Target, an acyl carrier protein from Aeromonas (possibly a single domain of it): MMNNNVFFAELVNFLEQFSPIPASLTPDQDLFEHNLLQSLALVSLVVHLEQKYQVNLNEQDLHEDNFRTLLAIANLVESKTHDMSPGN

Starting binder, a nanobody (VHH) of 117 residues: QVQLQESGGGLVQPGGSLRLSCAASGFTSSILLLRWYRQAPGEEREFVAFIIPAEDNINYADSVKGRFTISRDNGKNTLYLQMNSLKPEDTAVYFCVAWRTPFSSSWGQGTQVTVSS

The predicted pose of the binder on its target:
Amino acid sequence: MMNNNVFFAELVNFLEQFSPIPASLTPDQDLFEHNLLQSLALVSLVVHLEQKYQVNLNEQDLHEDNFRTLLAIANLVESKTHDMSPGN
Amino acid sequence: QVQLQESGGGLVQPGGSLRLSCAASGFTSSILLLRWYRQAPGEEREFVAFIIPAEDNINYADSVKGRFTISRDNGKNTLYLQMNSLKPEDTAVYFCVAWRTPFSSSWGQGTQVTVSS
Repeated sequence: MMNNNVFFAELVNFLEQFSPIPASLTPDQDLFEHNLLQSLALVSLVVHLEQKYQVNLNEQDLHEDNFRTLLAIANLVESKTHDMSPGN
Repeated sequence: QVQLQESGGGLVQPGGSLRLSCAASGFTSSILLLRWYRQAPGEEREFVAFIIPAEDNINYADSVKGRFTISRDNGKNTLYLQMNSLKPEDTAVYFCVAWRTPFSSSWGQGTQVTVSS
């Protein structure tokens, strides 16, 4: 992903439904260490990403490292959508 | 720890119906999402349906929409999958899965469904 700023903003907006997200959060900060991605938020995020981006997140995708940061989440989604949208 | 046991599978002709059950025991109050998957021989596991009780969120794979219904009993310890208008391509082992998180799932042993003309 070359420019993830829109994705990051949308992701933060989604996560704010579950808890406040600091404005100072950077895309490489650990979401679990700062308790910003709790169990219900995480479950809801997975199904949200599957529905919004029309992807299937399998057991190989569902690892803590893939959800540890906003950047990791963006990279996961990008990797799944390139297989479905090879045009650009 | 959560333990899951599926039942209700079997052999049925095309167009028939089956109702799968998944009995949950252990720390069932920790469950945030319940899912049905299926797996045919030589294929990857395929999502079938899920329910997130806290959000009243239910969804189905496109291949089963309108034919399958996911539900729970009032005690919330048993998950069901009502399967109608069954087709040969529905033949698979069906698994019940409970998520406390997507990384901390409990799986049942599976129940075989065979749809044969």

The site is largely helical. The target's helices supply hydrophobic Phe18, Leu40, Leu42, Val43, Val46, Val47 and Phe67, along with polar Ser39, Ser44, Glu50, Gln51 and Glu64. Its loops add Phe32, Asn56, Glu59, Leu62 and His63. Residues are numbered sequentially along each chain, so nanobody positions follow no antibody numbering scheme.

All structures and changes in binding described here come from computation, not from experiment. Every mutation is in the binder, and each design is built on and compared with the incumbent, the best design up to that point.

## Design 1

The mutation p.Phe103Ile replaces a CDR3 ring that packs against target Phe32, Leu42, Leu62, His63, Glu64 and Phe67. The predicted effect is strongly negative, and the starting binder remains the incumbent. No reliable binding pose emerges. Isoleucine is hydrophobic too, but it is shorter and branches near the backbone, so it probably cannot fill the same space.

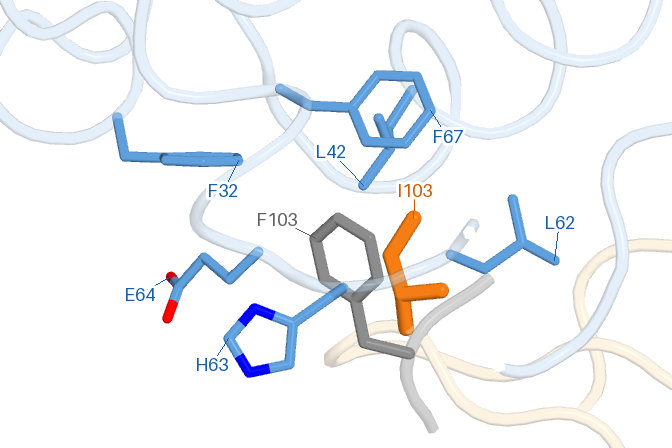
Close-up of p.Phe103Ile among target Phe32, Leu42, Leu62 and Phe67, with the old side chain gray, the new one orange and target residues blue. These views use one predicted model apiece and draw its polar contacts as dashes; some don't hold up in repeat predictions, and the text doesn't count them.

## Design 2

In p.Leu32Phe + p.Arg35Lys + p.Asn57Arg, the old CDR1 leucine rests on target Ser39, Leu40 and Val43, and the arginine forms a salt bridge with target Glu50. Asn57, in CDR2, only grazes target Val47. This design ranks far lower, and its placement on the target is uncertain. Lysine keeps the charge but has less reach than arginine, and phenylalanine may crowd the helix. The three effects cannot be separated.

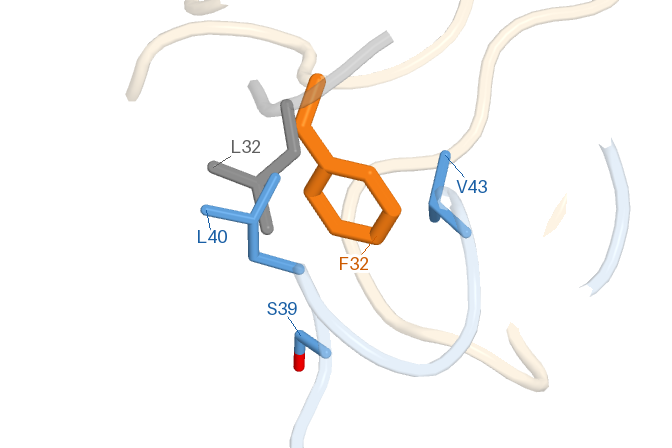
The p.Leu32Phe mutation beside target Ser39, Leu40 and Val43.

## Design 3

The set p.Leu32Tyr + p.Leu33Tyr + p.Thr101Gln changes both CDR1 leucines that lie on target Val43, plus a CDR3 threonine that brushes target Ser39, Leu42 and Val43. Predicted affinity is much lower, with no dependable pose. Enlarging several side chains around the same valine may hold the binder away from the helix.

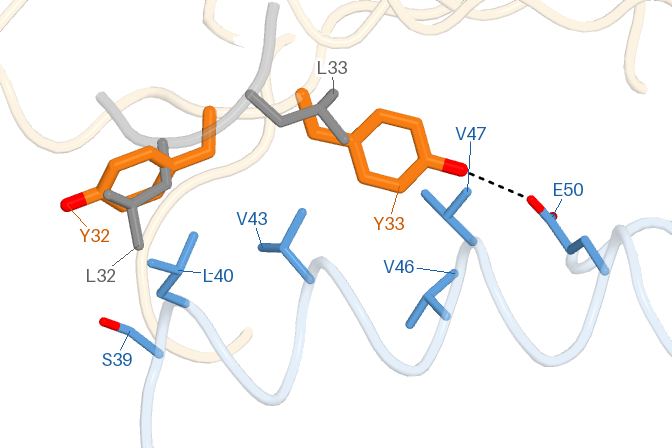
The p.Leu32Tyr + p.Leu33Tyr pair with target Ser39, Leu40, Val43 and Val47.

## Design 4

With p.Phe103Val, a small branched side chain replaces the ring seated among target Phe32, Leu42, Leu62 and Phe67. The mutation is predicted to be very harmful, and the complex cannot be modelled with confidence. Valine is smaller still than isoleucine and would presumably leave much of this pocket empty.

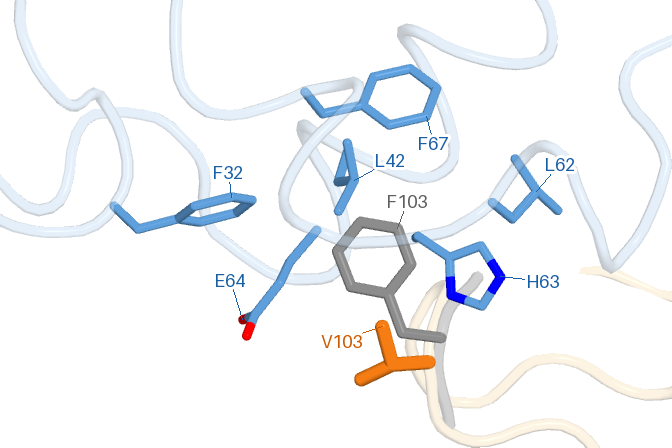
Position 103 in p.Phe103Val, surrounded by target Phe32, Leu42, Leu62 and Phe67.

## Design 5

The combination p.Arg100His + p.Thr101Tyr + p.Pro102Met rewrites a stretch of CDR3. The arginine and threonine lightly touch target Ser39 and Val43, while the proline packs against target Leu42, Val43, Val46 and Leu62. These mutations are predicted to destabilize the complex severely, and no pose is trustworthy. Tyrosine and methionine may be too bulky so close to the helix, though losing the arginine could also matter.

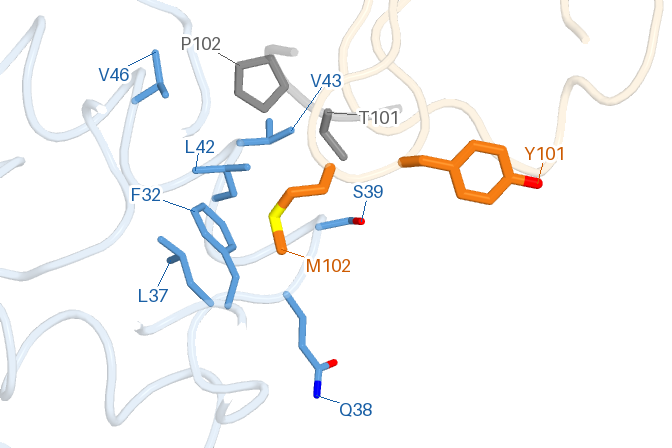
The p.Thr101Tyr + p.Pro102Met mutations laid onto the incumbent's pose, near target Ser39, Leu42, Val43 and Val46.

## Design 6

On its own, p.Arg100Ala trims the CDR3 arginine that just reaches target Ser39 and Val43. The design ranks lower and lacks a well-defined pose. Such marginal contacts do not explain the loss. The arginine might support the loop's shape or offer a useful charge near an acidic target.

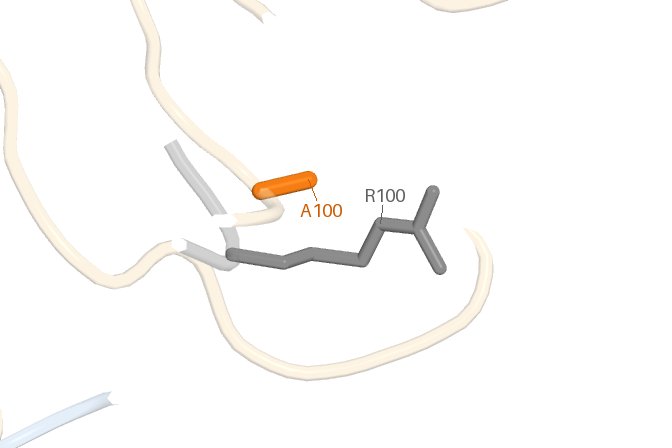
Close-up of p.Arg100Ala, with no target residue near enough to be drawn.

## Design 7

The pair p.Pro102Ala + p.Ser105His replaces the proline lying against target Leu42, Val43, Val46 and Leu62, and a CDR3 serine with no consistent target contact. The predicted effect is positive, and this design becomes the incumbent.

Ala102 packs only on target Leu42, His105 skims target Glu59 and Leu62, and binder Glu55 gains contact with target Phe18. Removing the proline's constraint may let the loop settle differently, or the histidine may usefully extend the interface. Neither mutation can be credited alone.

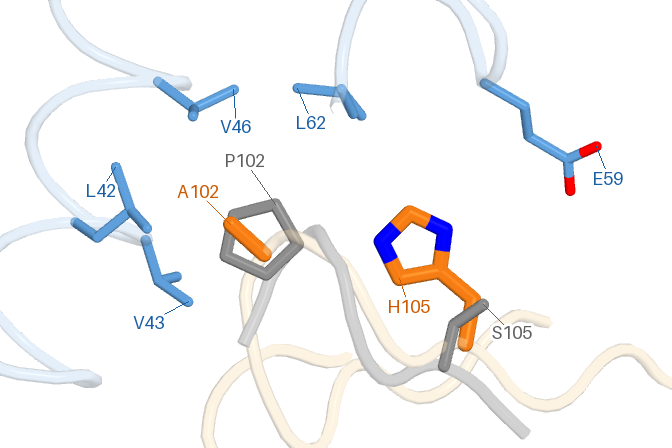
The p.Pro102Ala + p.Ser105His pair alongside target Leu42, Val43, Val46, Glu59 and Leu62.

## Design 8

A methyl group is removed by p.Thr101Ser, at a position now in light contact with target Ser39 and Val43. The mutation is predicted to be helpful and is carried forward in the new incumbent. Ser101 retains only a faint touch on target Val43, so added contact does not account for the gain. A smaller, unbranched residue may ease the loop's fit, which is consistent with the losses in the designs carrying glutamine or tyrosine here.

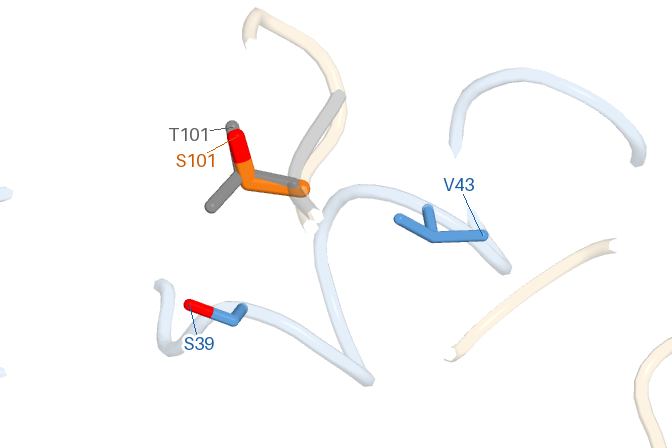
The p.Thr101Ser mutation next to target Ser39 and Val43.

## Design 9

In p.Arg35Trp, a large neutral ring replaces the salt-bridge partner of target Glu50. Predicted affinity is far lower, and the binder has no convincing placement. Tryptophan cannot balance the glutamate's charge, and its bulk may also fit poorly.

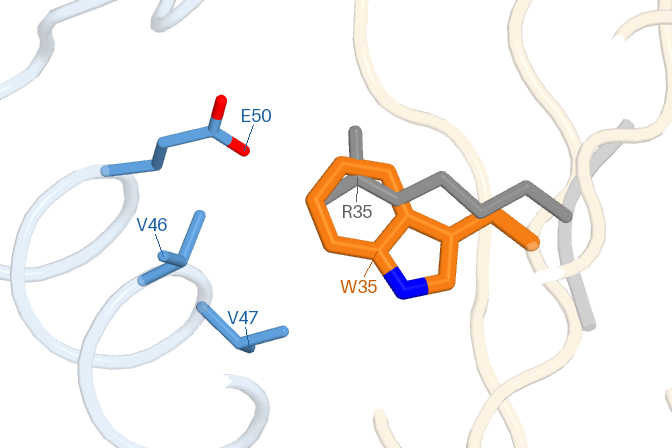
The p.Arg35Trp mutation facing target Val46, Val47 and Glu50.

## Design 10

The mutations p.Leu33Ile + p.Phe50Tyr alter the leucine on target Val43 and a CDR2 ring that packs against target Val47 and Gln51. Together they are predicted to be very harmful, leaving the pose unresolved. Both are chemically modest, but a shifted branch or an added hydroxyl could disturb snug packing on the valines. Either or both may be responsible.

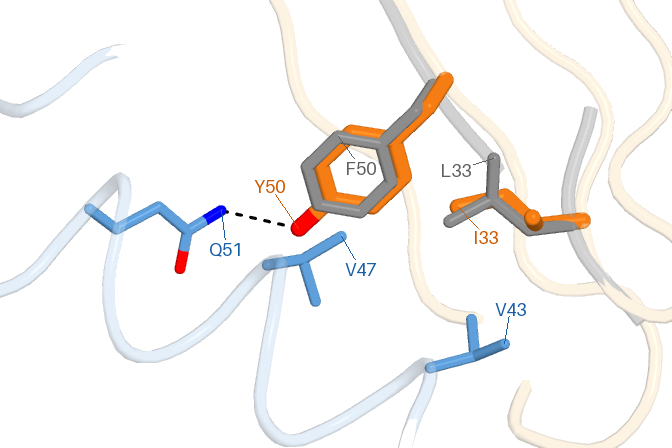
The p.Leu33Ile + p.Phe50Tyr pair against target Val43, Val47 and Gln51.

## Design 11

With p.Phe103Leu, a leucine takes the place of the ring in the pocket lined by target Phe32, Leu42, Leu62 and Phe67. The design ranks much lower and yields no reliable pose. Leucine does not branch next to the backbone, yet it fares as poorly as isoleucine and valine. The pocket therefore seems to need the size and flat aromatic face of phenylalanine.

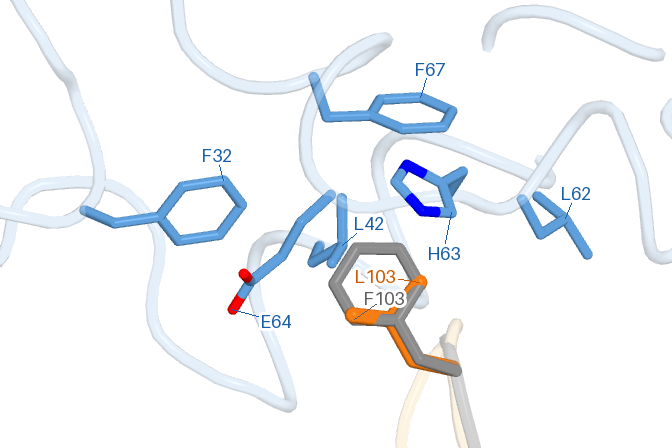
Position 103 in p.Phe103Leu, with target Phe32, Leu42, Leu62 and Phe67.

## Design 12

The pair p.Arg35Met + p.Trp99Phe changes the partner of target Glu50 and the CDR3 tryptophan covering target Val43, Val46 and Leu62. The predicted effect is sharply negative, with no credible arrangement of the complex. Methionine is long but uncharged, and phenylalanine covers less surface than tryptophan. Losing the salt bridge might be enough, so the tryptophan's own importance stays uncertain.

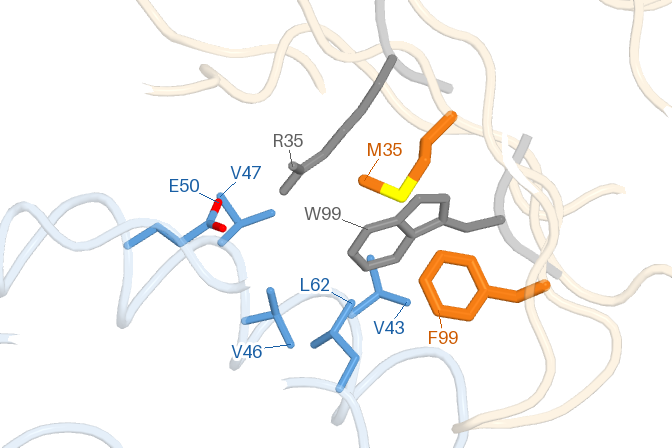
The p.Arg35Met + p.Trp99Phe pair near target Val43, Val46, Glu50 and Leu62.

## Design 13

Here p.Leu33Tyr alone replaces the leucine that rests on target Val43. It is predicted to destabilize the complex greatly, and the pose is undetermined. There is probably too little room for tyrosine against the helix. This mutation may also have contributed to the loss in design 3.

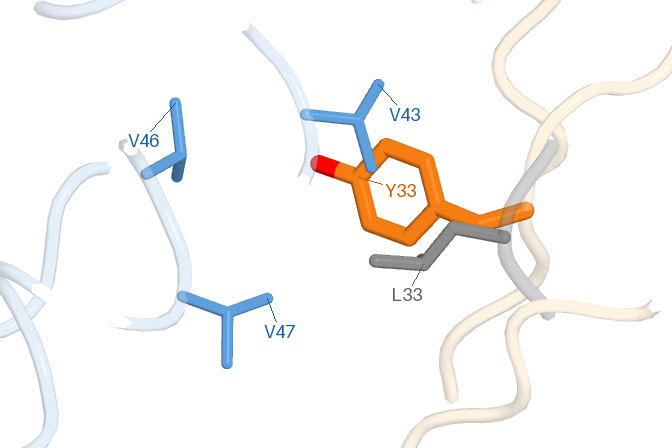
The p.Leu33Tyr mutation by target Val43, Val46 and Val47.

## Design 14

In p.Phe50Leu + p.Ile52Glu, the old CDR2 residues pack against target Val47 and Gln51 (Phe50) and target Val43 (Ile52). The pair is predicted to be harmless but brings no clear gain, so the incumbent stays.

Leu50 keeps the contact with target Val47. Glu52 packs against and hydrogen-bonds to target Ser44, while binder Glu55 loses its own bond to that serine. Binder Leu32 and Leu33 pick up target Leu40 and Val47, respectively. The gains and losses plausibly cancel.

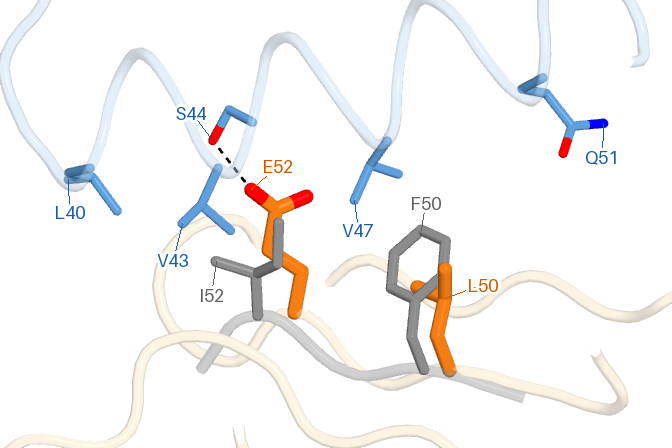
The p.Phe50Leu + p.Ile52Glu pair with target Val43, Ser44, Val47 and Gln51.

## Design 15

The mutation p.Arg35Thr puts a short polar residue where arginine pairs with target Glu50. Predicted affinity is much lower, and no pose can be trusted. Since small threonine and large tryptophan both rank far below arginine, the missing salt bridge is a likelier common cause than crowding.

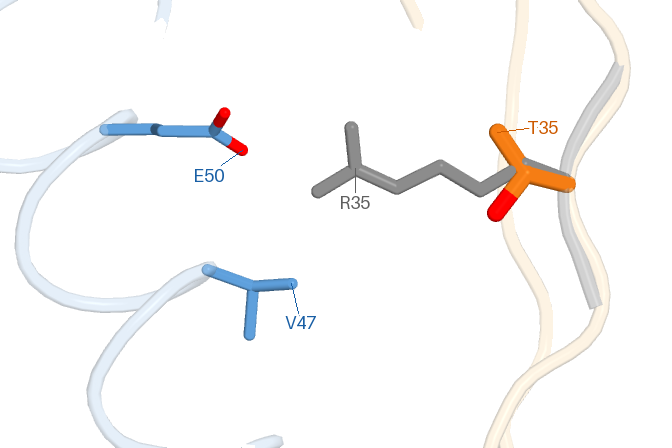
The p.Arg35Thr mutation laid onto the incumbent's pose, opposite target Val47 and Glu50.

## Design 16

The set p.Glu55Leu + p.Asn59Thr + p.Ser104Asp spans CDR2 and CDR3. Binder Glu55 packs on target Phe18 and hydrogen-bonds to target Ser44, Asn59 lies against target Gln51, and Ser104 has no lasting target contact. The design ranks higher and takes over as the incumbent.

Leu55 gives up the hydrogen bond and packs against target Phe18 and Leu40, and binder Ala54 now meets Leu40 too. Thr59 stays on target Gln51, while Asp104 makes no steady contact. Exchanging a charge for a hydrophobic side chain on a nonpolar patch is a plausible source of the gain, although no mutation is isolated.

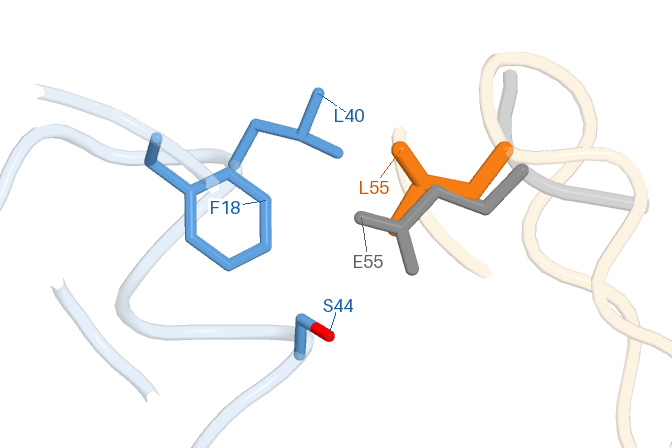
The p.Glu55Leu mutation beside target Phe18, Leu40 and Ser44.

## Design 17

With p.Ala54Ile + p.Thr59Asn, the alanine on target Leu40 grows and the threonine on target Gln51 reverts to asparagine. The predicted effect is roughly neutral, and the incumbent is unchanged.

Ile54 still packs on target Leu40, whereas Asn59 only brushes target Gln51. Binder Ile52 gains packing on target Val43, and His105 gains a hydrogen bond to target Glu59. Either these shifts matter little or they offset one another.

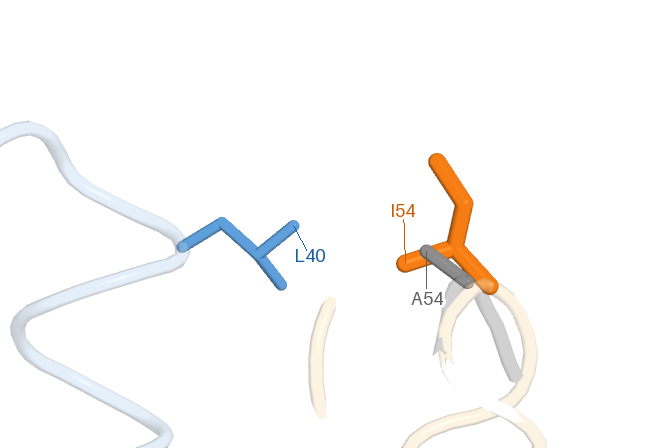
The p.Ala54Ile mutation next to target Leu40.

## Design 18

The pair p.Leu33Tyr + p.Phe50Leu replaces the residues packed on target Val43 and Val47, respectively. This design ranks far lower, without a dependable pose, and is not kept. Tyr33 is the likelier cause, because it is predicted to be harmful alone and Leu50 is tolerated in design 14. Shrinking position 50 apparently does not make room for it.

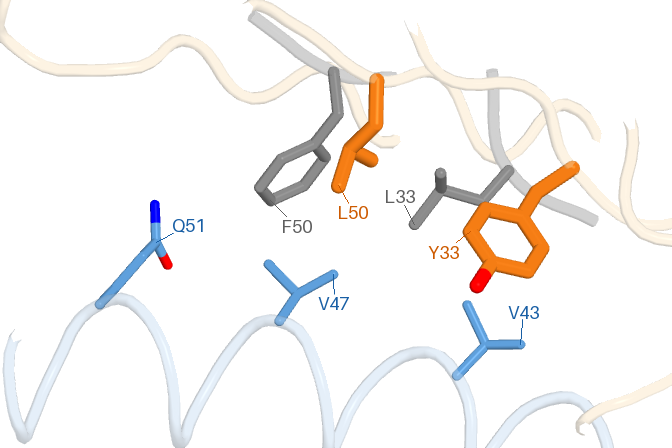
The p.Leu33Tyr + p.Phe50Leu pair with target Val43, Val47 and Gln51.

## The final design

Design 16 is the best overall. It ranks far higher than the starting binder, and its interface is predicted with confidence. It carries p.Glu55Leu + p.Asn59Thr + p.Thr101Ser + p.Pro102Ala + p.Ser104Asp + p.Ser105His.

Final sequence: QVQLQESGGGLVQPGGSLRLSCAASGFTSSILLLRWYRQAPGEEREFVAFIIPALDNITYADSVKGRFTISRDNGKNTLYLQMNSLKPEDTAVYFCVAWRSAFDHSWGQGTQVTVSS

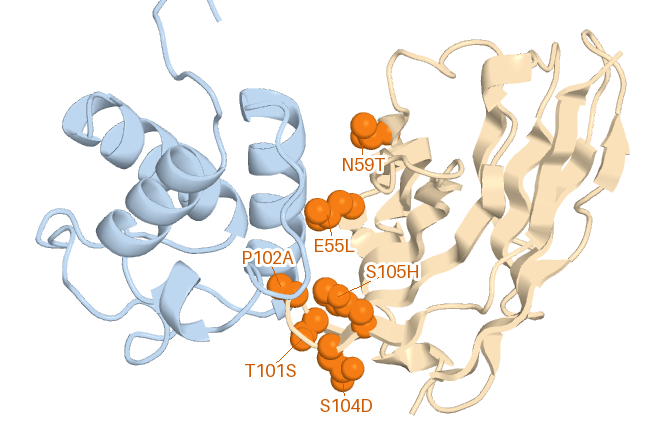
The whole final complex, with the target pale blue, the binder pale orange and side chains that differ from the start as orange spheres.

## What this target wants

The predictions favor an aromatic ring at binder position 103, where phenylalanine sits among target Phe32, Leu42, Leu62 and Phe67, and arginine at 35 to pair with target Glu50. Between these anchors, binder Leu32, Leu33 and Trp99 close around target Val43. The evidence for keeping Leu33 is direct, while Leu32 and Trp99 are changed only in combinations.

In CDR3, the predictions favor retaining Arg100 and using serine at 101. Alanine at 102 ranks higher together with histidine at 105. CDR2 appears more adaptable: the best design places hydrophobic Phe50 on target Val47, Ala54 on target Leu40, and Leu55 on target Phe18 and Leu40.

The changes to avoid, on these predictions, are aliphatic replacements for binder Phe103, loss of Arg35, tyrosine at 33 and, less certainly, extra bulk at 32, 101 and 102.